The target is adenylyl-sulfate kinase.

Target sequence: MKGATIWFTGLPCSGKTTVADKVYNILKERGYKVERLDGDIIRKSPISKDLGFSKEDRRKNLERVAFIAKLLSRNDVIVLATFVSPYNEIRRDIKEIIGPDRFHLVWTRCPVEVCIERDVKGMYKKALAGEIQNFTGIDDPFEEPTDPAADLILDTDKEDIDESVEKVLAYMKRRGLIE

Starting nanobody, numbered sequentially along the chain: QVQLQESGGGLVQAGGSLRLSCAASGSTLYDYAVGWYRQAPGKEREFVAGIVASTLTKYADSVKGRFTISRDNAKNTVYLQMNSLKPEDTAVYYCAVMKLSYSRPISFRAKNMDYWGQGTQVTVSS

Computed backbone of the complex, before any changes:
Amino acid sequence: MKGATIWFTGLPCSGKTTVADKVYNILKERGYKVERLDGDIIRKSPISKDLGFSKEDRRKNLERVAFIAKLLSRNDVIVLATFVSPYNEIRRDIKEIIGPDRFHLVWTRCPVEVCIERDVKGMYKKALAGEIQNFTGIDDPFEEPTDPAADLILDTDKEDIDESVEKVLAYMKRRGLIE
Amino acid sequence: QVQLQESGGGLVQAGGSLRLSCAASGSTLYDYAVGWYRQAPGKEREFVAGIVASTLTKYADSVKGRFTISRDNAKNTVYLQMNSLKPEDTAVYYCAVMKLSYSRPISFRAKNMDYWGQGTQVTVSS
């Protein structure tokens, strides 16, 4: 079995965590070594609790996470990482840190208006009111993955959660990450 | 291209109410951030209220609690309900839209709006 990182990128509320959590549970039940790296959990941990939400601090956070994913992946762990990671430049840096042949980019592609409708926590509302700064989709852009291009695109506004999960599992099987 | 037509303006006494409509053709307004703006004589155009998606709204401080923005997707129309009108609310009211996309921050600054309506006059008499 070969370790790798499946890195989910997309707007807030685009389905990254929902898809990744279900994939995690399936792979765990099948006996794979899997780890979840989630933005909220990492931000509360000693890894990144010192960081704010400036563009520089968001970059530092993602670089720290990429290094953790590198160590896990080279030790035969499947890493499922869920981070907005909105810029091609930082995605390139993440890929180089982890290792190009162990890094797989999954884009949960969801129009911002649909993500806003899904915002049960009210994060988009807080960002529009100015209560949250540098919020991707309101006052910060999301760059479509082009370099690196997404290895898998999930149109989460057009497919249900089980379809998206099956696409991830099928991708991982095609790449020899799972049986 | 989206085309916008405002209606519902007119003359009203202070304390009265009006409902403005912004009807769109050529595209669905759901794909846009929609804003209402106003311009009084000799003043710069200013933001009044905005809506994104079904329920995400923003208001200028001067109109909070008095004005309500809403939408009817079936009619491809956005409304501005204006209550407790004051003489200071006298202006030409415009609706404007900004196309939503991944790469574009949502902004209600007038310079960021892609298309504008022709405007409708609201006059509040004392």

All structures and binding outcomes here are computational predictions, and none has been measured.

## Mutant 1: L56G

We begin in the binder's CDR2 with L56G, which ranks worse than the starting design. Leucine 56 nestles among the target's I116, Y124, K125 and L128, a largely hydrophobic patch. With glycine there, the nanobody cannot be placed reliably on the target, probably because the side chain that covered this patch is gone. The starting design remains our best so far, the incumbent.

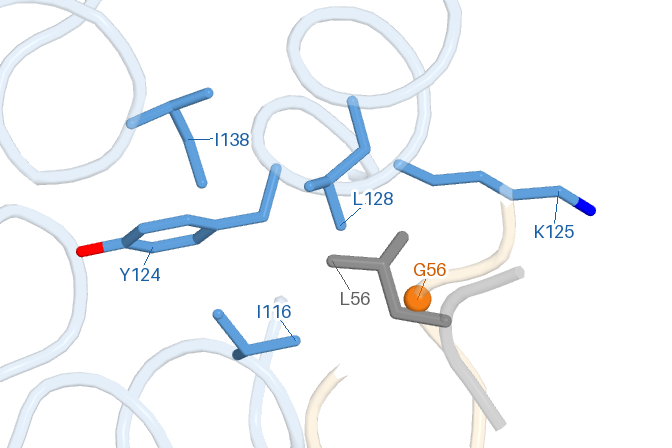
L56G, with the old side chain in gray, the new residue in orange, and target residues I116, Y124, K125, L128 and I138 in blue. Each close-up shows one of several predicted models, with close polar atoms joined by dashes; the discussion ignores those that don't recur across predictions.

## Mutant 2: L100N

Over in CDR3, L100N is predicted to weaken binding. The leucine lies against the target's V112 and E113, whereas the mutant has no dependable binding geometry. Asparagine is similar in size but polar, so we can infer that this spot prefers a nonpolar surface. We keep the leucine.

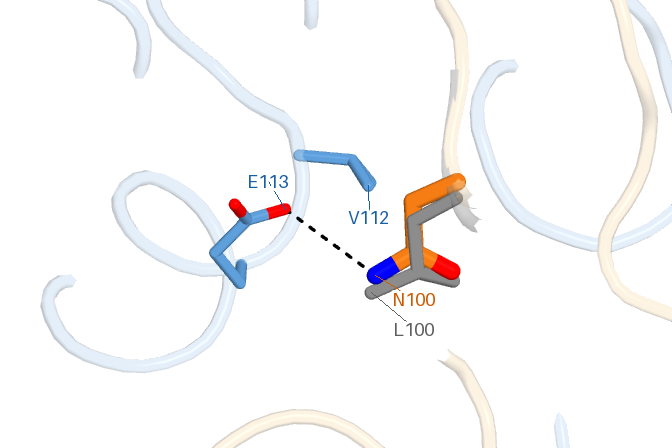
L100N beside the target's V112 and E113.

## Mutant 3: T55V+A110E

The pair T55V+A110E ranks about level with the incumbent. Neither original residue holds a consistent contact with the target. The new valine reaches the target's I116 and E117, while the glutamate at binder position 110 finds no lasting partner. Notice that added contact need not mean a better prediction. Neither substitution is carried forward.

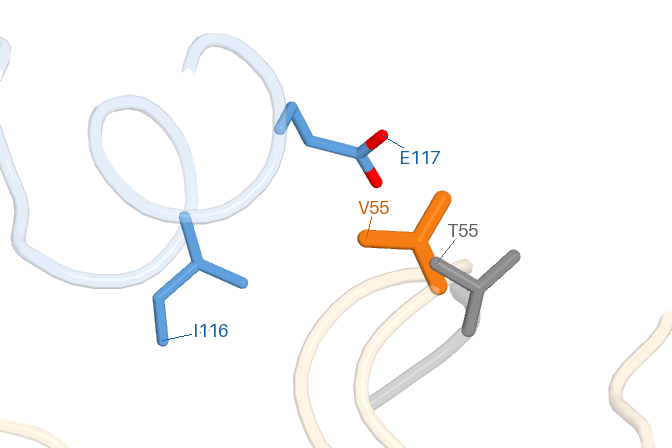
T55V with target residues I116 and E117.

## Mutant 4: V52A+L56G

Now take V52A+L56G, a far poorer predicted binder. In the incumbent, binder residues V52 and L56 both rest on the target's I116, and trimming them together leaves no trustworthy model of the complex. The drop exceeds that of L56G alone, which suggests that V52 contributes hydrophobic contact of its own, at least once the leucine is missing. The incumbent stands.

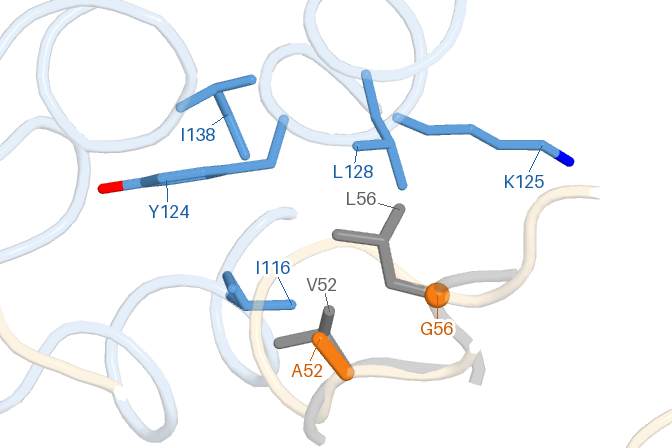
V52A+L56G laid onto the earlier design's pose, with target residues I116, Y124, K125, L128 and I138.

## Mutant 5: L56T

L56T is expected to reduce affinity. As with glycine, the leucine's fit against target residues I116, Y124, K125 and L128 gives way to an uncertain placement. Threonine is shorter, branches close to the backbone and carries a hydroxyl, so it probably covers this patch poorly. L56 stays.

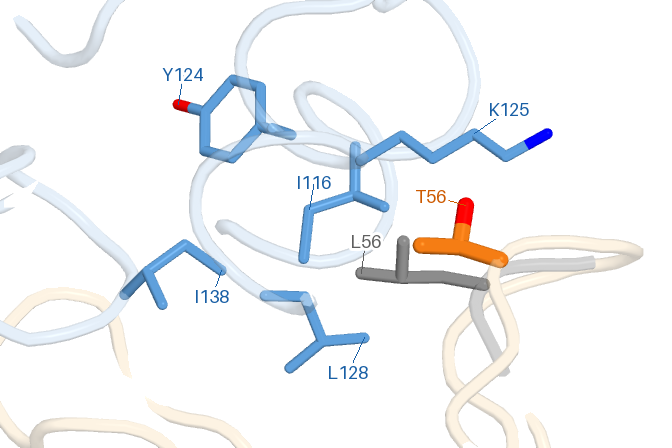
L56T among the target's I116, Y124, K125, L128 and I138.

## Mutant 6: Y30V

Turning to CDR1, Y30V leaves predicted binding essentially unchanged. The tyrosine leans on the target's E113 and hydrogen-bonds to E117, while valine only grazes E113. Apparently that hydrogen bond is dispensable, perhaps because water can satisfy a surface glutamate about as well. With nothing gained, we keep Y30.

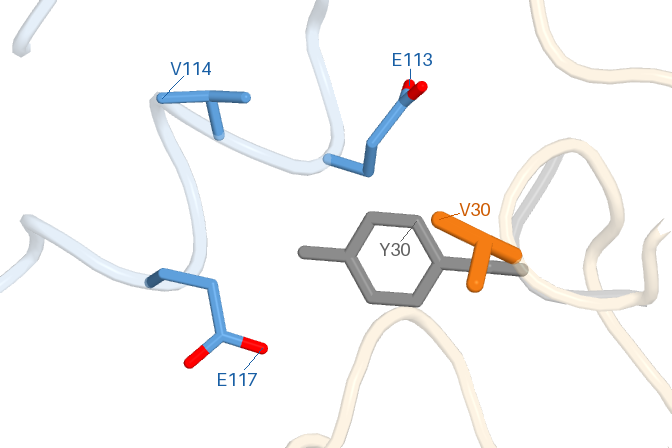
Y30V near target residues E113, V114 and E117.

## Mutant 7: D31R

One position along, D31R is predicted to strengthen binding. The aspartate puts a negative charge close to the target's negatively charged E113. Arginine reverses that charge, although it makes only glancing contact with E113. The gain therefore seems to come from relieving repulsion, possibly with some longer-range attraction, since no firm salt bridge appears. This mutant becomes the incumbent.

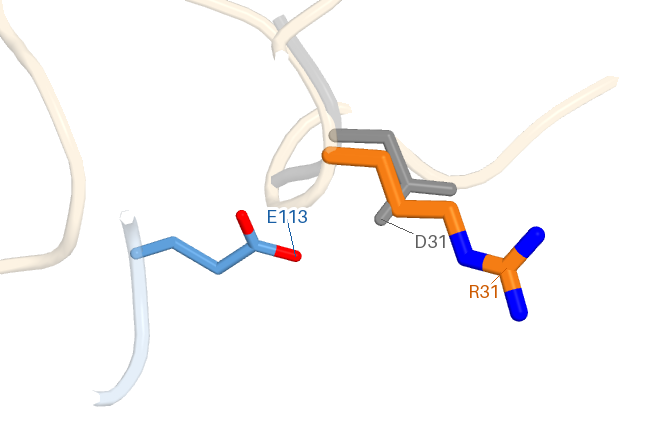
D31R next to the target's E113.

## Mutant 8: T55S+S101G

On top of D31R, T55S+S101G ranks better. Binder position 55 has no persistent target contact as either threonine or serine. Position 101 goes from brushing the target's V112 to forming a backbone-to-backbone hydrogen bond with it.

The rest of CDR3 adjusts too. The binder's S103 gains a hydrogen bond to the backbone of target F142, and the binder's I106 gains contact with target V112 and a backbone hydrogen bond with target G137. Meanwhile, binder Y102 loses its backbone bond to target F142, and binder P105 leaves target D139.

Glycine can adopt backbone angles that are difficult for other residues, so it plausibly lets the loop settle differently. But the substitutions arrive together, and we cannot credit either alone. Both enter the new incumbent.

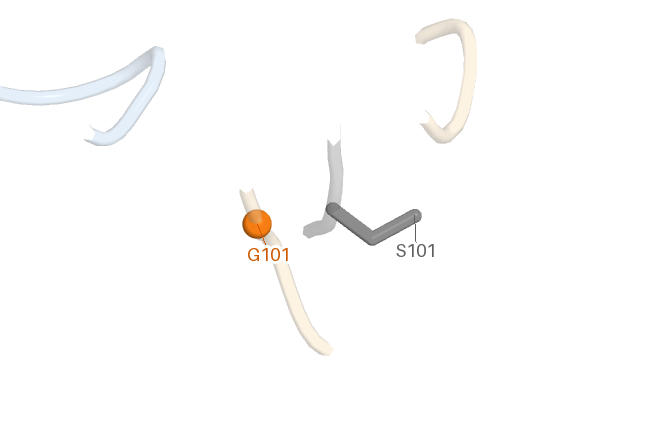
S101G, with no target residue close enough to be drawn.

## Mutant 9: R31K

Back at position 31, R31K is expected to bind about as well as the incumbent. Lysine, like arginine, just skims the target's E113, and elsewhere the binder's P105 picks up contact with target D140. The tie fits the idea that charge matters more here than the shape of the charged group. Arginine is retained.

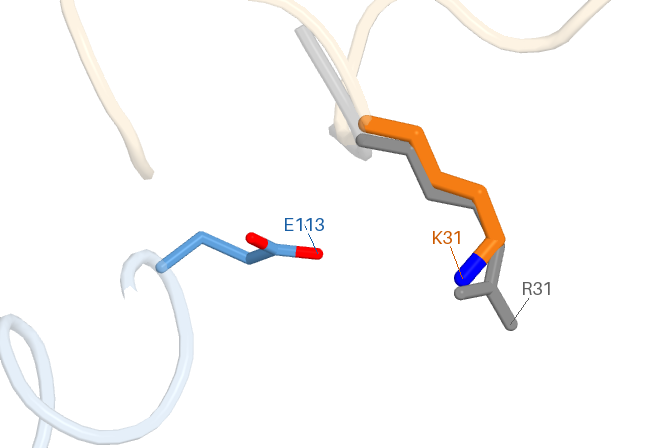
R31K alongside target residue E113.

## Mutant 10: R104G

R104G, in CDR3, makes no appreciable difference to the ranking. Both arginine and glycine have only marginal contact with the target's G137, so the long side chain seems to do little at the interface. Binder Y30 stops pressing against target E117, and binder I106 loses its backbone bond to target G137, without evident net cost. The incumbent is unchanged.

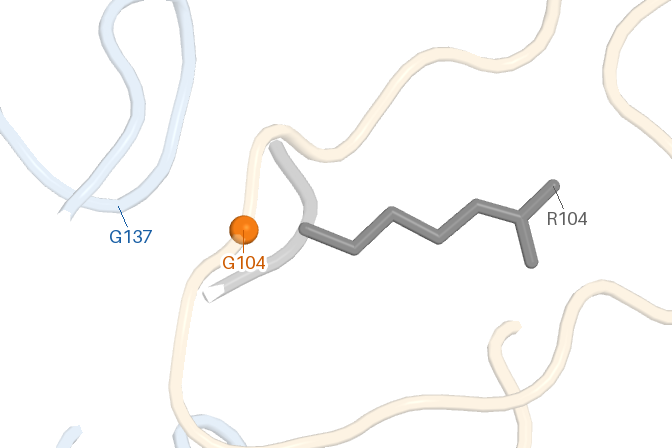
R104G by the target's G137.

## Mutant 11: S54D+F108P

With S54D+F108P, we get what is expected to be a much weaker binder. Serine 54 hydrogen-bonds to the target's E117 through both backbone and side chain. Aspartate gives up those bonds and sets a negative charge beside that glutamate. At binder position 108, phenylalanine rests against the target's L128, whereas proline makes no sustained contact.

Elsewhere, binder A53 loses target E113 and I116, and binder I106 loses its backbone bond to target G137, although binder K58 gains a hydrogen bond to the backbone of target L128. Charge repulsion and lost hydrophobic contact are both plausible causes, and this mutant cannot separate them. We take neither substitution.

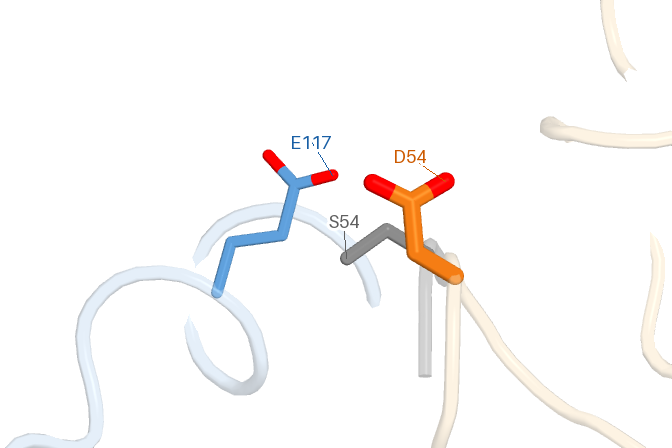
S54D beside target residue E117.

## Mutant 12: R31Y

R31Y is a poorer predicted binder than the incumbent. Tyrosine meets the target's E113 as lightly as arginine does, but binder Y30 no longer sits snugly against target E117, nor binder A53 against target E113. Consider the whole series at position 31: arginine and lysine are comparable, while aspartate and tyrosine each rank below arginine. This suggests that a positive charge helps in itself, though the bulky ring may also disturb its neighbours. We stay with R31.

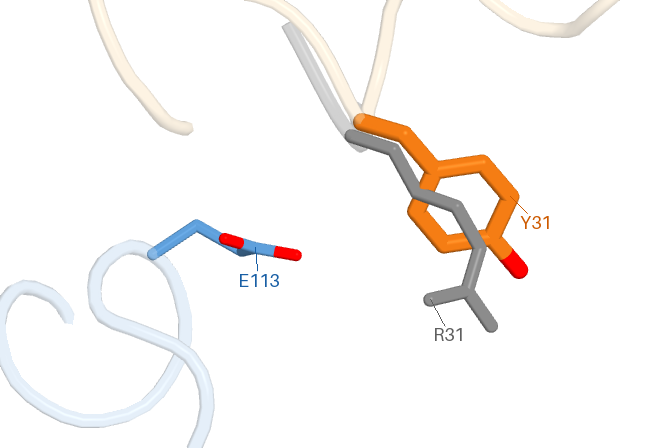
R31Y with the target's E113.

## Mutant 13: S103G

Returning to CDR3, S103G is expected to enhance affinity. Serine hydrogen-bonds to the backbone of the target's F142 through both its own backbone and its hydroxyl. Glycine keeps just the backbone bond, and binder I106 also loses its backbone bond to target G137. These contacts do not explain the improvement. Glycine may ease strain in the loop, but that is conjecture. S103G joins the incumbent.

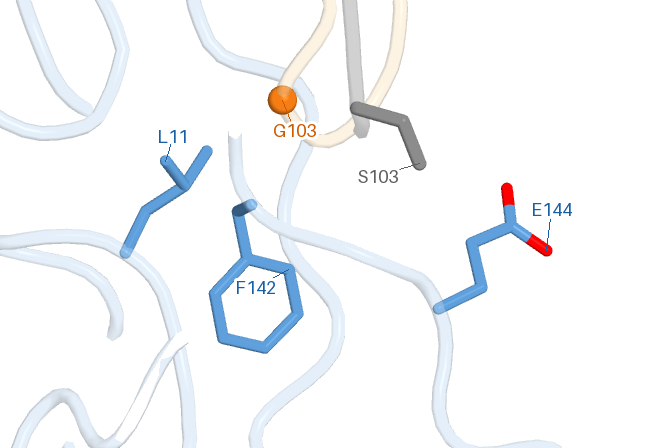
S103G with target residues L11, F142 and E144.

## Mutant 14: L56W

L56W ranks far worse. Where leucine spans the target's I116, Y124, K125 and L128, tryptophan retains only L128. Other contacts go as well: binder A53 with target E113, binder K58 with target L128, and binder I106 with target I138. The large ring probably fits badly and displaces the surrounding interface. Taken with glycine and threonine, it suggests that size and shape matter here alongside hydrophobicity. We keep the leucine.

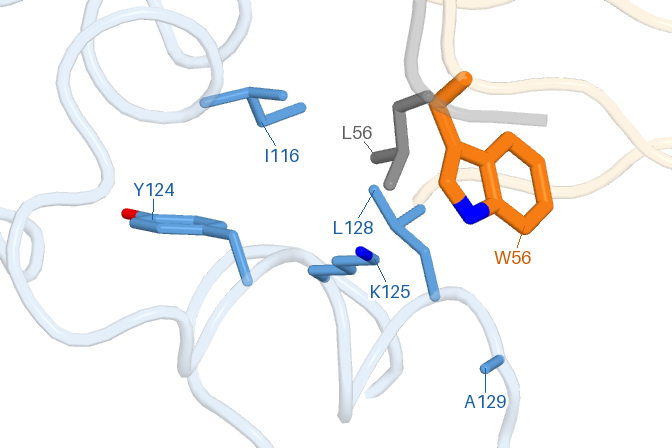
L56W amid the target's I116, Y124, K125, L128 and A129.

## Mutant 15: F108I

For F108I, the prediction is weaker binding. Phenylalanine reaches the target's L128, but isoleucine has no stable contact with the target. Binder I106 also loses target V112, while binder K58 gains a hydrogen bond to the backbone of target L128. Isoleucine is hydrophobic too, so the missing ingredient is likely the reach or flat face of the ring. F108 remains.

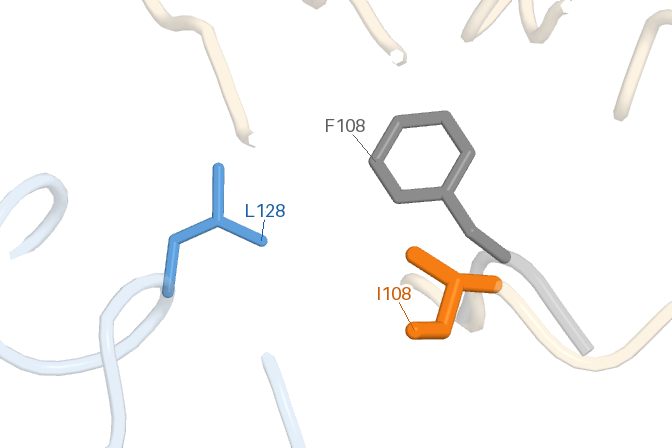
F108I near target residue L128.

## The resulting design

The best design overall is D31R+T55S+S101G+S103G. It ranks far better than the starting nanobody, and its interface is predicted with confidence.

Final sequence: QVQLQESGGGLVQAGGSLRLSCAASGSTLYRYAVGWYRQAPGKEREFVAGIVASSLTKYADSVKGRFTISRDNAKNTVYLQMNSLKPEDTAVYYCAVMKLGYGRPISFRAKNMDYWGQGTQVTVSS

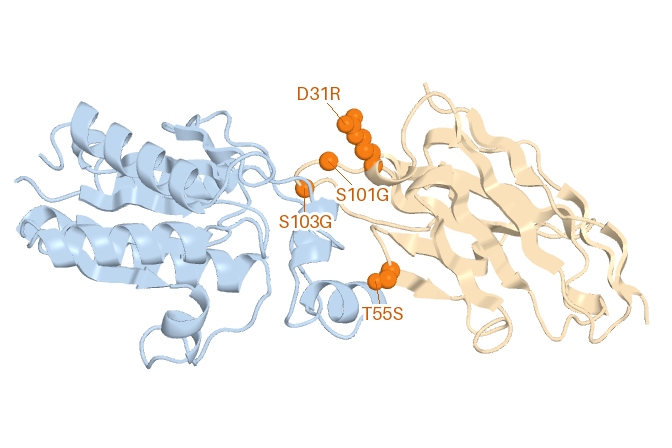
The whole final complex, with the target in pale blue, the binder in pale orange and the side chains that differ from the start as orange spheres.

So what does this target want from a binder? The predictions favor well-fitted hydrophobic side chains against its helical surface around I116, Y124 and L128. On the binder, that means leucine at 56, phenylalanine at 108 and probably valine at 52. Another leucine, at binder position 100, suits the target's V112 and E113.

Near the target's acidic E113 and E117, they favor arginine or lysine at binder position 31, and probably a small hydrogen-bond donor such as serine at 54. The binder's Y30 and R104 appear more forgiving.

In CDR3, the favored design has glycines at 101 and 103, whose backbones hydrogen-bond to the target's V112 and F142, respectively. Around them, binder Y102 lies against target W107, R109, C110 and P111, binder P105 meets target P141, and binder I106 engages target V112 and I138, though no mutant tests alternatives to these side chains.

The predictions argue against an acidic residue or tyrosine at binder position 31, a polar replacement for L100, loss of the ring at 108, and a side chain at 56 much smaller or larger than leucine.